Student: What surface does the binder cover on our target, a pentatricopeptide repeat-containing protein from Rosales?

The target sequence is: MESNGRRPTSFIYSILVHTCGVENRIQDAVDAFKEMESRGVETDATVYNALISAFCKVDKLESVYRVLNEMESKGLSPNSRTYNIILNGLIDQGMKDKAFSVFRRMIKVCEPDADTYTMMIKMFFERDKLDMALKVWKYMKMK

The starting minibinder is: MKTESEETREKVLKEALKYFAKAASRIEGVDEDEAYERFLEILESSESKQEAMDRLAEALEELMKKANQ

In silico complex, binder last:
């Protein structure tokens, strides 16, 4: 029986990437991801989400978009969880204009959840951008 | 039986009232708790979640007009 030792290994790499991201060690997170790939470990959404989170913490939005495209090319569709990670990271760093552009990308490819709408509405109310809060509100109403 | 969209709208409605209240307090100079109760009354007096969302959108539009005066 061909074994499956790859599953625990993928989980371990997701922890390594996540830990490096929390410690703001983006190059170490990238190196762990590349090592996983070089060893033939099957990539999954969890490891990609950890890498995306790490790039968000250092404001590497271009790299985040590259990872999103790579996920899709491998048949791993980014979903509301993936996008909420990006949105949280951008909002936490005060990158509110970038957060809205990511939200606009999200609504083209998946359905936002309650956490998504709450984050966006809260951000726009706190910035006194009532026109933008109303736009998000009206989009949610239509759905 | 609620759909995922209906559940989403219900959750966001409950959270949004505090932000509406904060905006009204800043723009109209009213007490935040009184503003919250005003928006809660809109939610509770509405016959559907869709009606509540429409009425709250209208209230936000009125706040925006006042802010631009």
């Amino acid at each position: 029986m061909e074994s499956n030792g790859r599953r625990p290994t993928s989980f371990i790499y997701s922890i390594l990437v996540h830990t490096c991201g929390v410690e703001n060690r983006i190059q170490d997170a990238v190196d762990a991801f590349k090592e996983m790939e070089s060893r033939g470990v099957e990539t999954d959404a969890t490891v990609y989400n950890a890498l995306i989170s790490a790039f968000c913490k250092v404001d590497k939005l271009e790299s985040v978009y590259r990872v999103l495209n790579e996920m899709e090319s491998k048949g791993l569709s980014p979903n509301s969880r993936t996008y909420n990670i990006i949105l949280n990271g951008l909002i936490d760093q005060g990158m509110k204009d970038k957060a809205f552009s990511v939200f606009r990308r999200m609504i083209k490819v998946c359905e936002p959840d309650a956490d998504t709408y709450t984050m966006m509405i809260k951000m726009f109310f706190e910035r006194d951008k009532l026109d933008m809060a109303l736009k998000v509100w009206k989009y949610m109403k239509m759905k | 039986m609620k759909t995922e969209s209906e559940e989403t709208r219900e959750k966001v409605l409950k959270e949004a009232l505090k932000y509406f209240a904060k905006a009204a307090s800043r723009i109209e100079g009213v007490d935040e708790d009184e503003a919250y109760e005003r928006f809660l009354e809109i939610l509770e007096s509405s016959e559907s979640k869709q009606e509540a969302m429409d009425r709250l959108a209208e209230a936000l539009e009125e706040l925006m007009k006042k802010a631009n005066q």

Tutor: Its first and third helices cover a mostly helical patch, where the target's F125, L130, L134 and W137 offer nonpolar surface among charged residues such as D128, K138 and K141. Residues numbered above 100 are the target's; the rest are the binder's. All structures and binding effects here, however plausible, are computed rather than measured.

Student: R9 hydrogen-bonds to the K143 backbone, Y19 rests on K122 and F125, and A57 grazes L134 and W137. Should R9W+Y19S+A57Y bind worse than the start, our first reference?

Tutor: Yes, far worse by prediction, with no reliable pose. Losing the ring against F125 or crowding position 57 could be responsible.

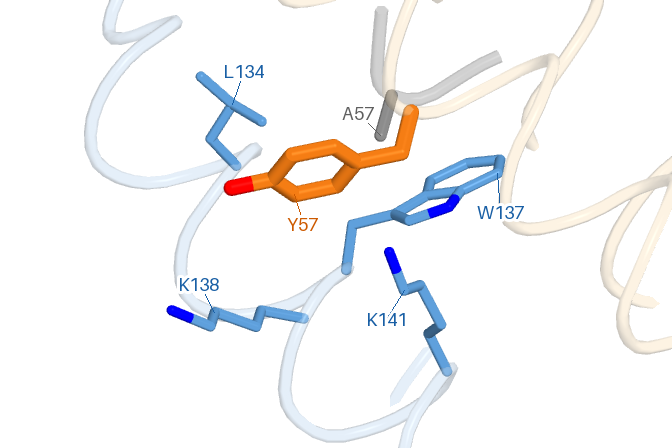
A57Y near L134, W137, K138 and K141, with the old side chain gray, the new one orange and target residues blue. Here and below, any dashes link polar atoms that lie close in one sampled model; only those that persist from model to model count as bonds in the text.

Student: L13 lies against W137, while K65 has no steady contact. Which way would L13V+K65I move binding?

Tutor: Sharply downward in the model, leaving the binder's placement uncertain. The contacts don't explain this, though both new residues are beta-branched and might strain their helices.

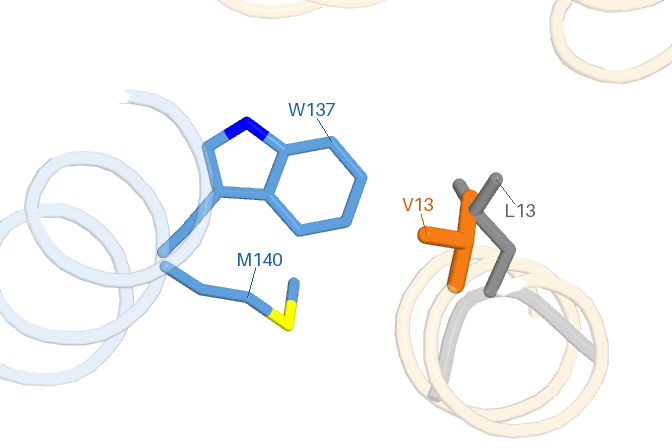
L13V near the target's W137 and M140.

Student: T8 meets A114 and Y117, R9 bonds to K143, and M64 covers L130, D131 and L134. Does binding rise after T8I+R9H+M64E?

Tutor: No, it is predicted to fall steeply, and no convincing complex emerges. Glutamate between leucines and beside acidic D131 is a plausible cause, though not an isolated one.

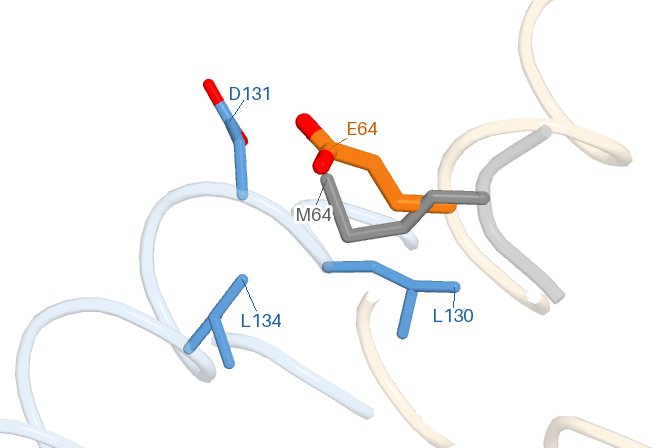
M64E near the target's L130, D131 and L134.

Student: V12 nestles against A114, Y117 and M140, and D54 forms a salt bridge with K141. Any penalty from V12Q+D54M?

Tutor: Yes, a large predicted penalty, with no dependable pose. A polar group enters a nonpolar niche and a charge pair disappears; either could hurt.

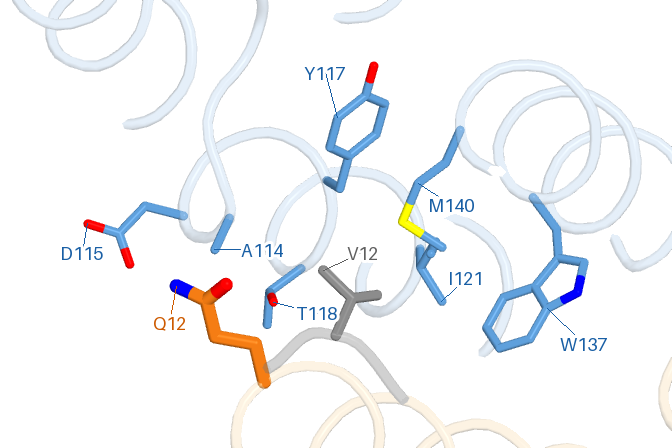
V12Q, laid onto the earlier design's pose, near A114, Y117 and M140.

Student: Q50 brushes K141, A57 skims L134 and W137, and E61 touches L134 while pairing with K138. Should Q50E+A57M+E61D bind worse than the reference?

Tutor: Yes, much worse in the model, which cannot place it with confidence. The shorter aspartate may miss K138, or methionine may crowd the interface.

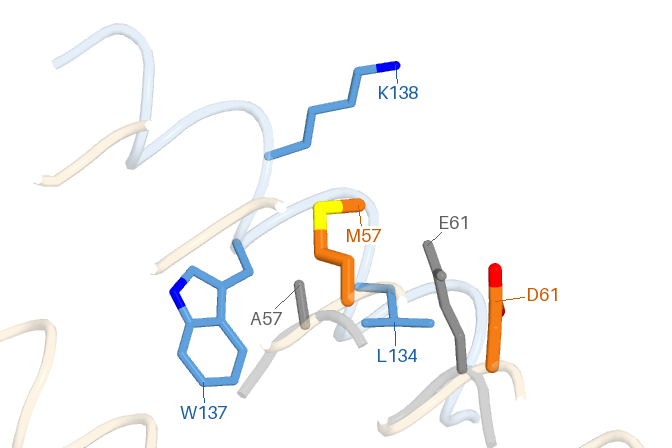
A57M and E61D near L134, W137 and K138.

Student: S5 grazes K143, R9 bonds to that residue's backbone, and M53 lies across W137, M140 and K141. In what direction would S5T+R9I+M53A move binding?

Tutor: Upward, by prediction, making this the new reference. T5 now rests on K143, while I9 loses the hydrogen bond and lightly touches M140 and K141. A53 keeps the backbone hydrogen bond to W137 and the K141 contact, and Q50 settles against K141. Shorter side chains at 9 and 53 may allow a closer fit, but no single swap can take the credit.

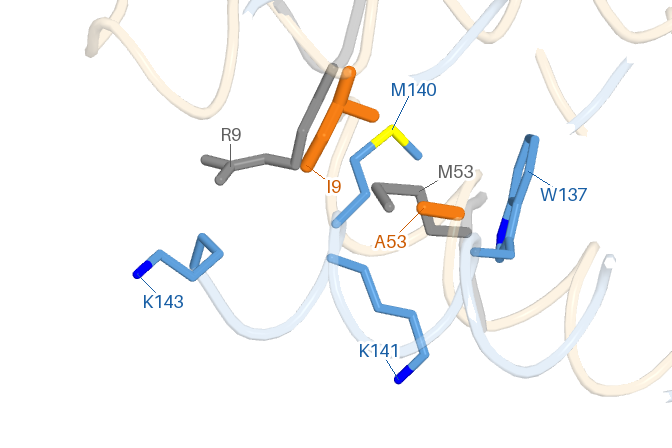
M53A and R9I near W137, M140, K141 and K143.

Student: F20 contacts F125 and W137, and L60 contacts F125, L130 and L134. Does F20N+L60F raise binding?

Tutor: No, predicted binding drops heavily and the pose is unresolved. Asparagine gives up aromatic packing, while phenylalanine may overfill the space at 60.

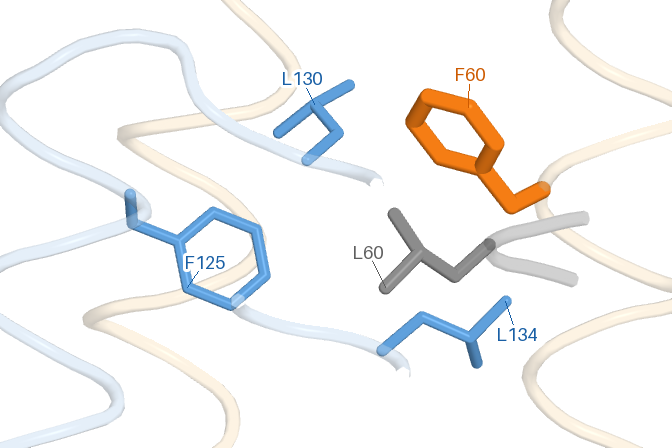
L60F, laid onto the earlier design's pose, near F125, L130 and L134.

Student: L13 touches W137, A23 touches F125, and A57 now meets K141. Is there a binding cost to L13N+A23M+A57E?

Tutor: Yes, a predicted penalty. N13 still touches W137, M23 adds L130, and E57 pairs with K141 while pressing on L134, W137 and K138. Q50, however, loses its hold on K141. Partly burying glutamate may cost more than its salt bridge repays.

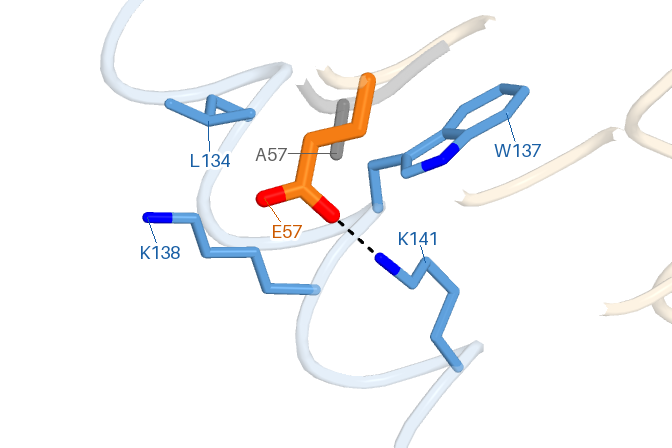
A57E near L134, W137, K138 and K141.

Student: E15 leans on T118, and F20 on F125 and W137. Would E15Y+F20Y bind worse than the reference?

Tutor: Yes, it is expected to be far worse, with no trustworthy pose. The added hydroxyl at 20 may lack room or a partner, though the bulk at 15 could also matter.

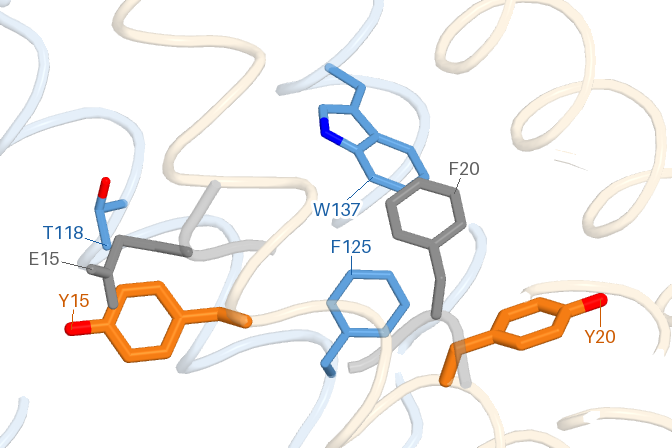
F20Y and E15Y near T118, F125 and W137.

Student: L13 sits against W137, and M64 against L130, D131 and L134. Where would L13S+M64I take binding?

Tutor: Upward in the model, so this becomes the reference. S13 only skims W137, and I64 keeps both leucines while leaving D131. T8 gains M140 and A23 gains L130, though Q50 rests less on K141. Compact isoleucine may suit the leucine patch, but the swaps aren't tested apart. A large side chain at 13 seems dispensable.

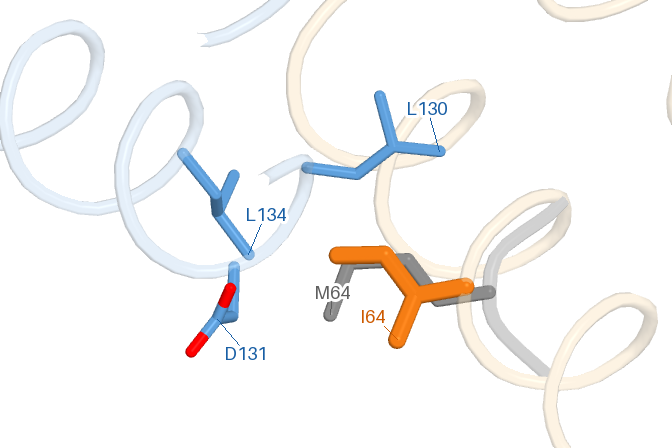
M64I near L130, D131 and L134.

Student: I9 now lies on M140 and K141, E15 on T118, and F20 on F125 and W137. Does binding rise with I9S+E15D+F20Y?

Tutor: No, it falls a long way in the prediction, without a settled pose. F20Y again accompanies a large loss, though position 15 changes both times and serine also removes nonpolar surface at 9.

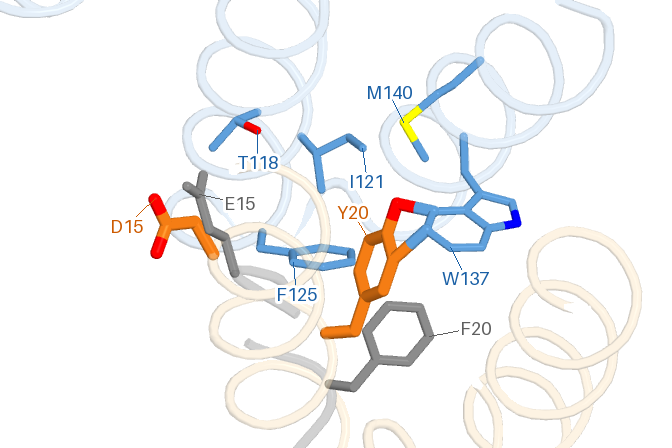
F20Y and E15D near T118, F125 and W137.

Student: T8 contacts A114, Y117 and M140, and A16 faces W137. Any penalty from T8V+A16S?

Tutor: None predicted, and no bonus either, so the reference stays. Both positions keep their partners, probably because their sizes change little. Elsewhere E15 leaves T118 and Q50 rests on K141 again.

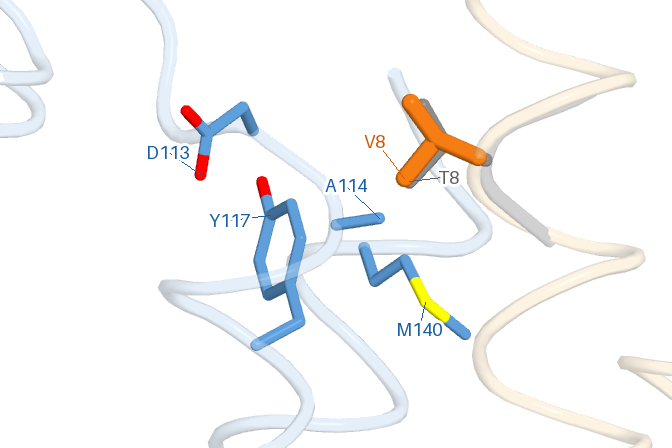
T8V near A114, Y117 and M140.

Student: T8 has those same partners, S13 grazes W137, and Y19 covers K122 and F125. Should T8F+S13L+Y19H bind worse than the reference?

Tutor: Yes, far worse by prediction, and its placement is uncertain. Earlier references accommodate L13, so suspicion falls more on the bulk at 8 or the smaller, more polar ring at 19.

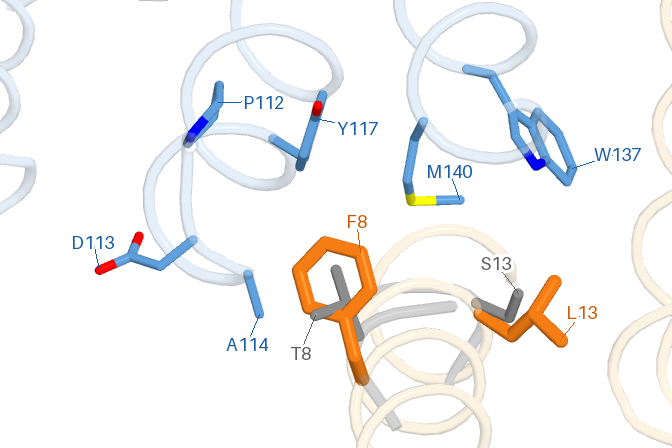
T8F and S13L near A114, Y117, W137 and M140.

Student: Y19 rests on K122 and F125, and A57 on K141. Which way would Y19F+A57G move binding?

Tutor: Neither way; predicted binding stays put, as does the reference. F19 keeps both partners, suggesting the hydroxyl is optional. G57 only brushes L134 and W137, and T8 loses M140, while Q50 leans on K141.

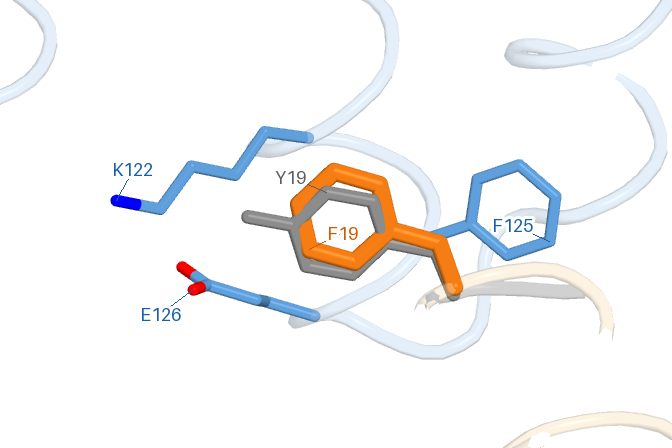
Y19F near K122, F125 and E126.

Student: K11 touches A114 and forms a salt bridge with D115, while L56 lies on W137. Does K11A+L56K raise binding?

Tutor: No, it is predicted to fall. A11 loses the salt bridge and hardly reaches A114. K56 still contacts W137 but brings a charge to a nonpolar spot. Either change could account for the loss.

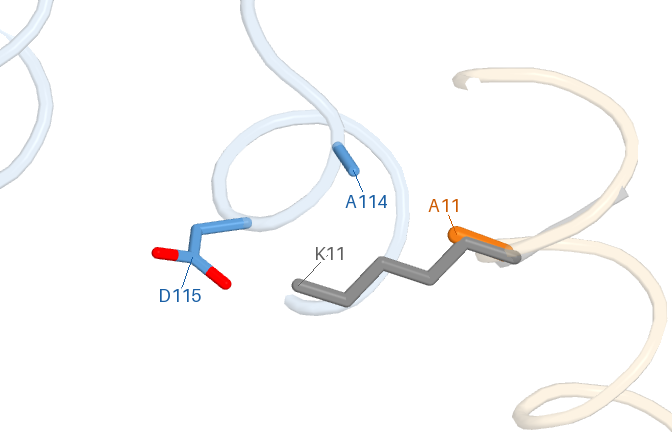
K11A near A114 and D115.

Student: A16 faces W137, and Y19 meets K122 and F125. Any cost from A16S+Y19F?

Tutor: None in the model, and no gain, so we keep the reference. Both positions retain their partners, although the T5 hydrogen bond to K143 and some peripheral packing slip away. Again, a small residue at 16 and a benzene ring at 19 seem sufficient.

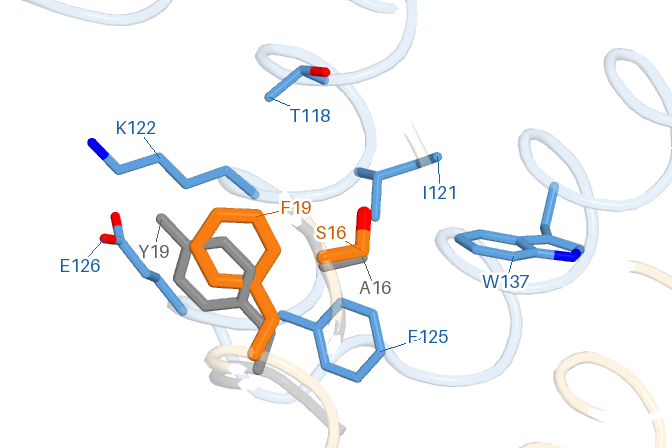
Y19F and A16S near K122, F125 and W137.

Student: F20 spans F125 and W137, and L56 also touches W137. Should F20S+L56E bind worse than the reference?

Tutor: Yes, predicted binding is far worse, with no credible pose. Both swaps take nonpolar cover away from W137, and they may also loosen the binder's own core.

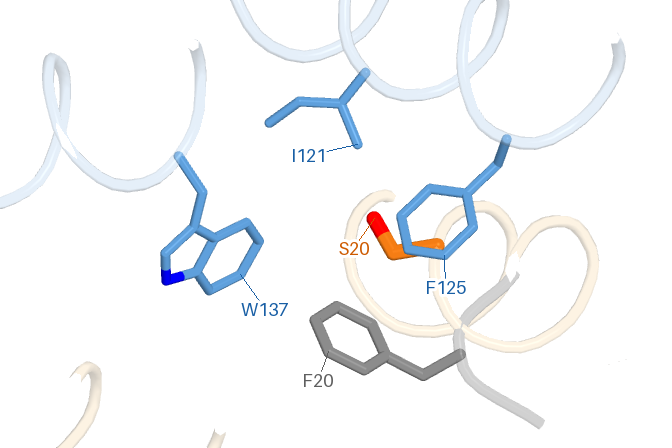
F20S, laid onto the earlier design's pose, near I121, F125 and W137.

Student: E61 contacts L134 and pairs with K138, while L63 grazes L130. In what direction would E61W+L63F move binding?

Tutor: Steeply downward by prediction, with no clear docking position. Tryptophan cannot form the salt bridge, and two large rings may crowd this end of the helix.

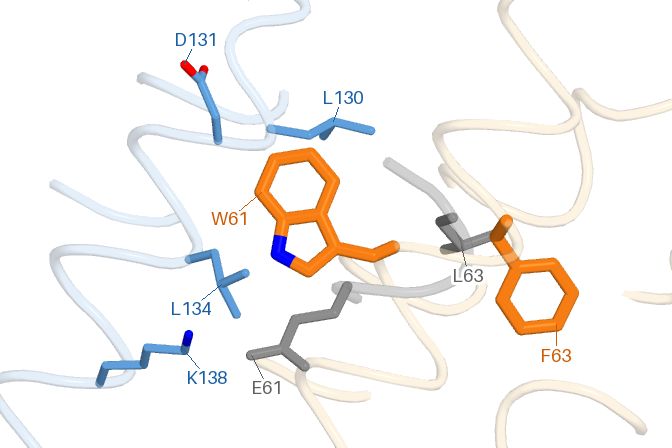
E61W and L63F near L130, L134 and K138.

Student: A57 touches K141, and L60 fits among F125, L130, A133 and L134. Does binding rise after A57G+L60I?

Tutor: No, the model has it falling. G57 just skims L134 and W137, and I60 keeps F125 and L134 but loses L130 and A133. Since A57G is tolerated alongside Y19F, the altered branching at 60 is the likelier cause.

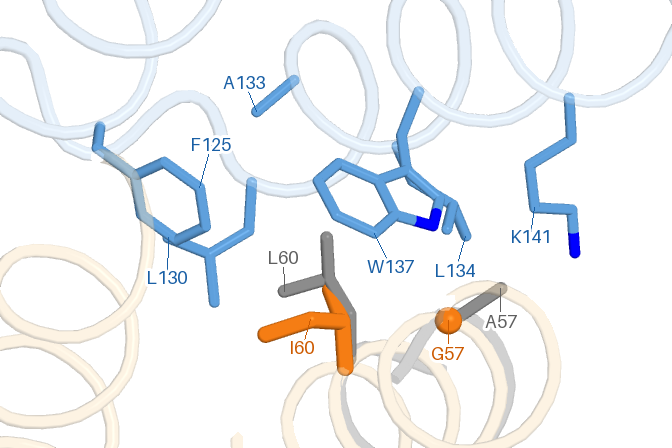
L60I and A57G near F125, L130, A133, L134 and K141.

Student: Which design is best overall?

Tutor: The one carrying S5T+R9I+M53A and L13S+M64I. It is predicted to bind far better than the start, with a confidently modelled interface.

Its sequence is: MKTETEETIEKVSKEALKYFAKAASRIEGVDEDEAYERFLEILESSESKQEAADRLAEALEELIKKANQ

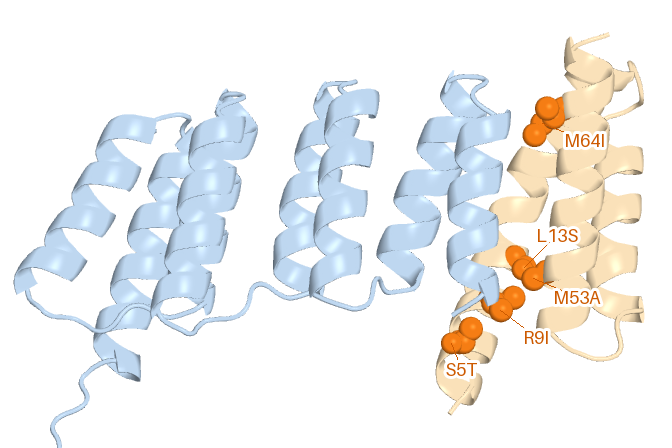
The final complex, with the target pale blue, the binder pale orange and side chains that differ from the start as orange spheres.

Student: So what does this target want from a binder?

Tutor: The predictions favor a closely fitted nonpolar center: phenylalanine at 20 against F125 and W137, tyrosine or phenylalanine at 19, and leucine at 56 and 60. I64 covers L130 and L134 at one end, while V12 and I9 meet M140 at the other. Small residues fit at 8, 13, 16, 53 and 57. Around the rim, the best design pairs K11 with D115, R26 with D128, D54 with K141 and E61 with K138.

Most of this is inferred from combined swaps, but the predictions argue against polar or charged residues at 12, 20, 56 and 64, bulk at 8 and 57, reshaping L60, and giving up the rim's salt bridges.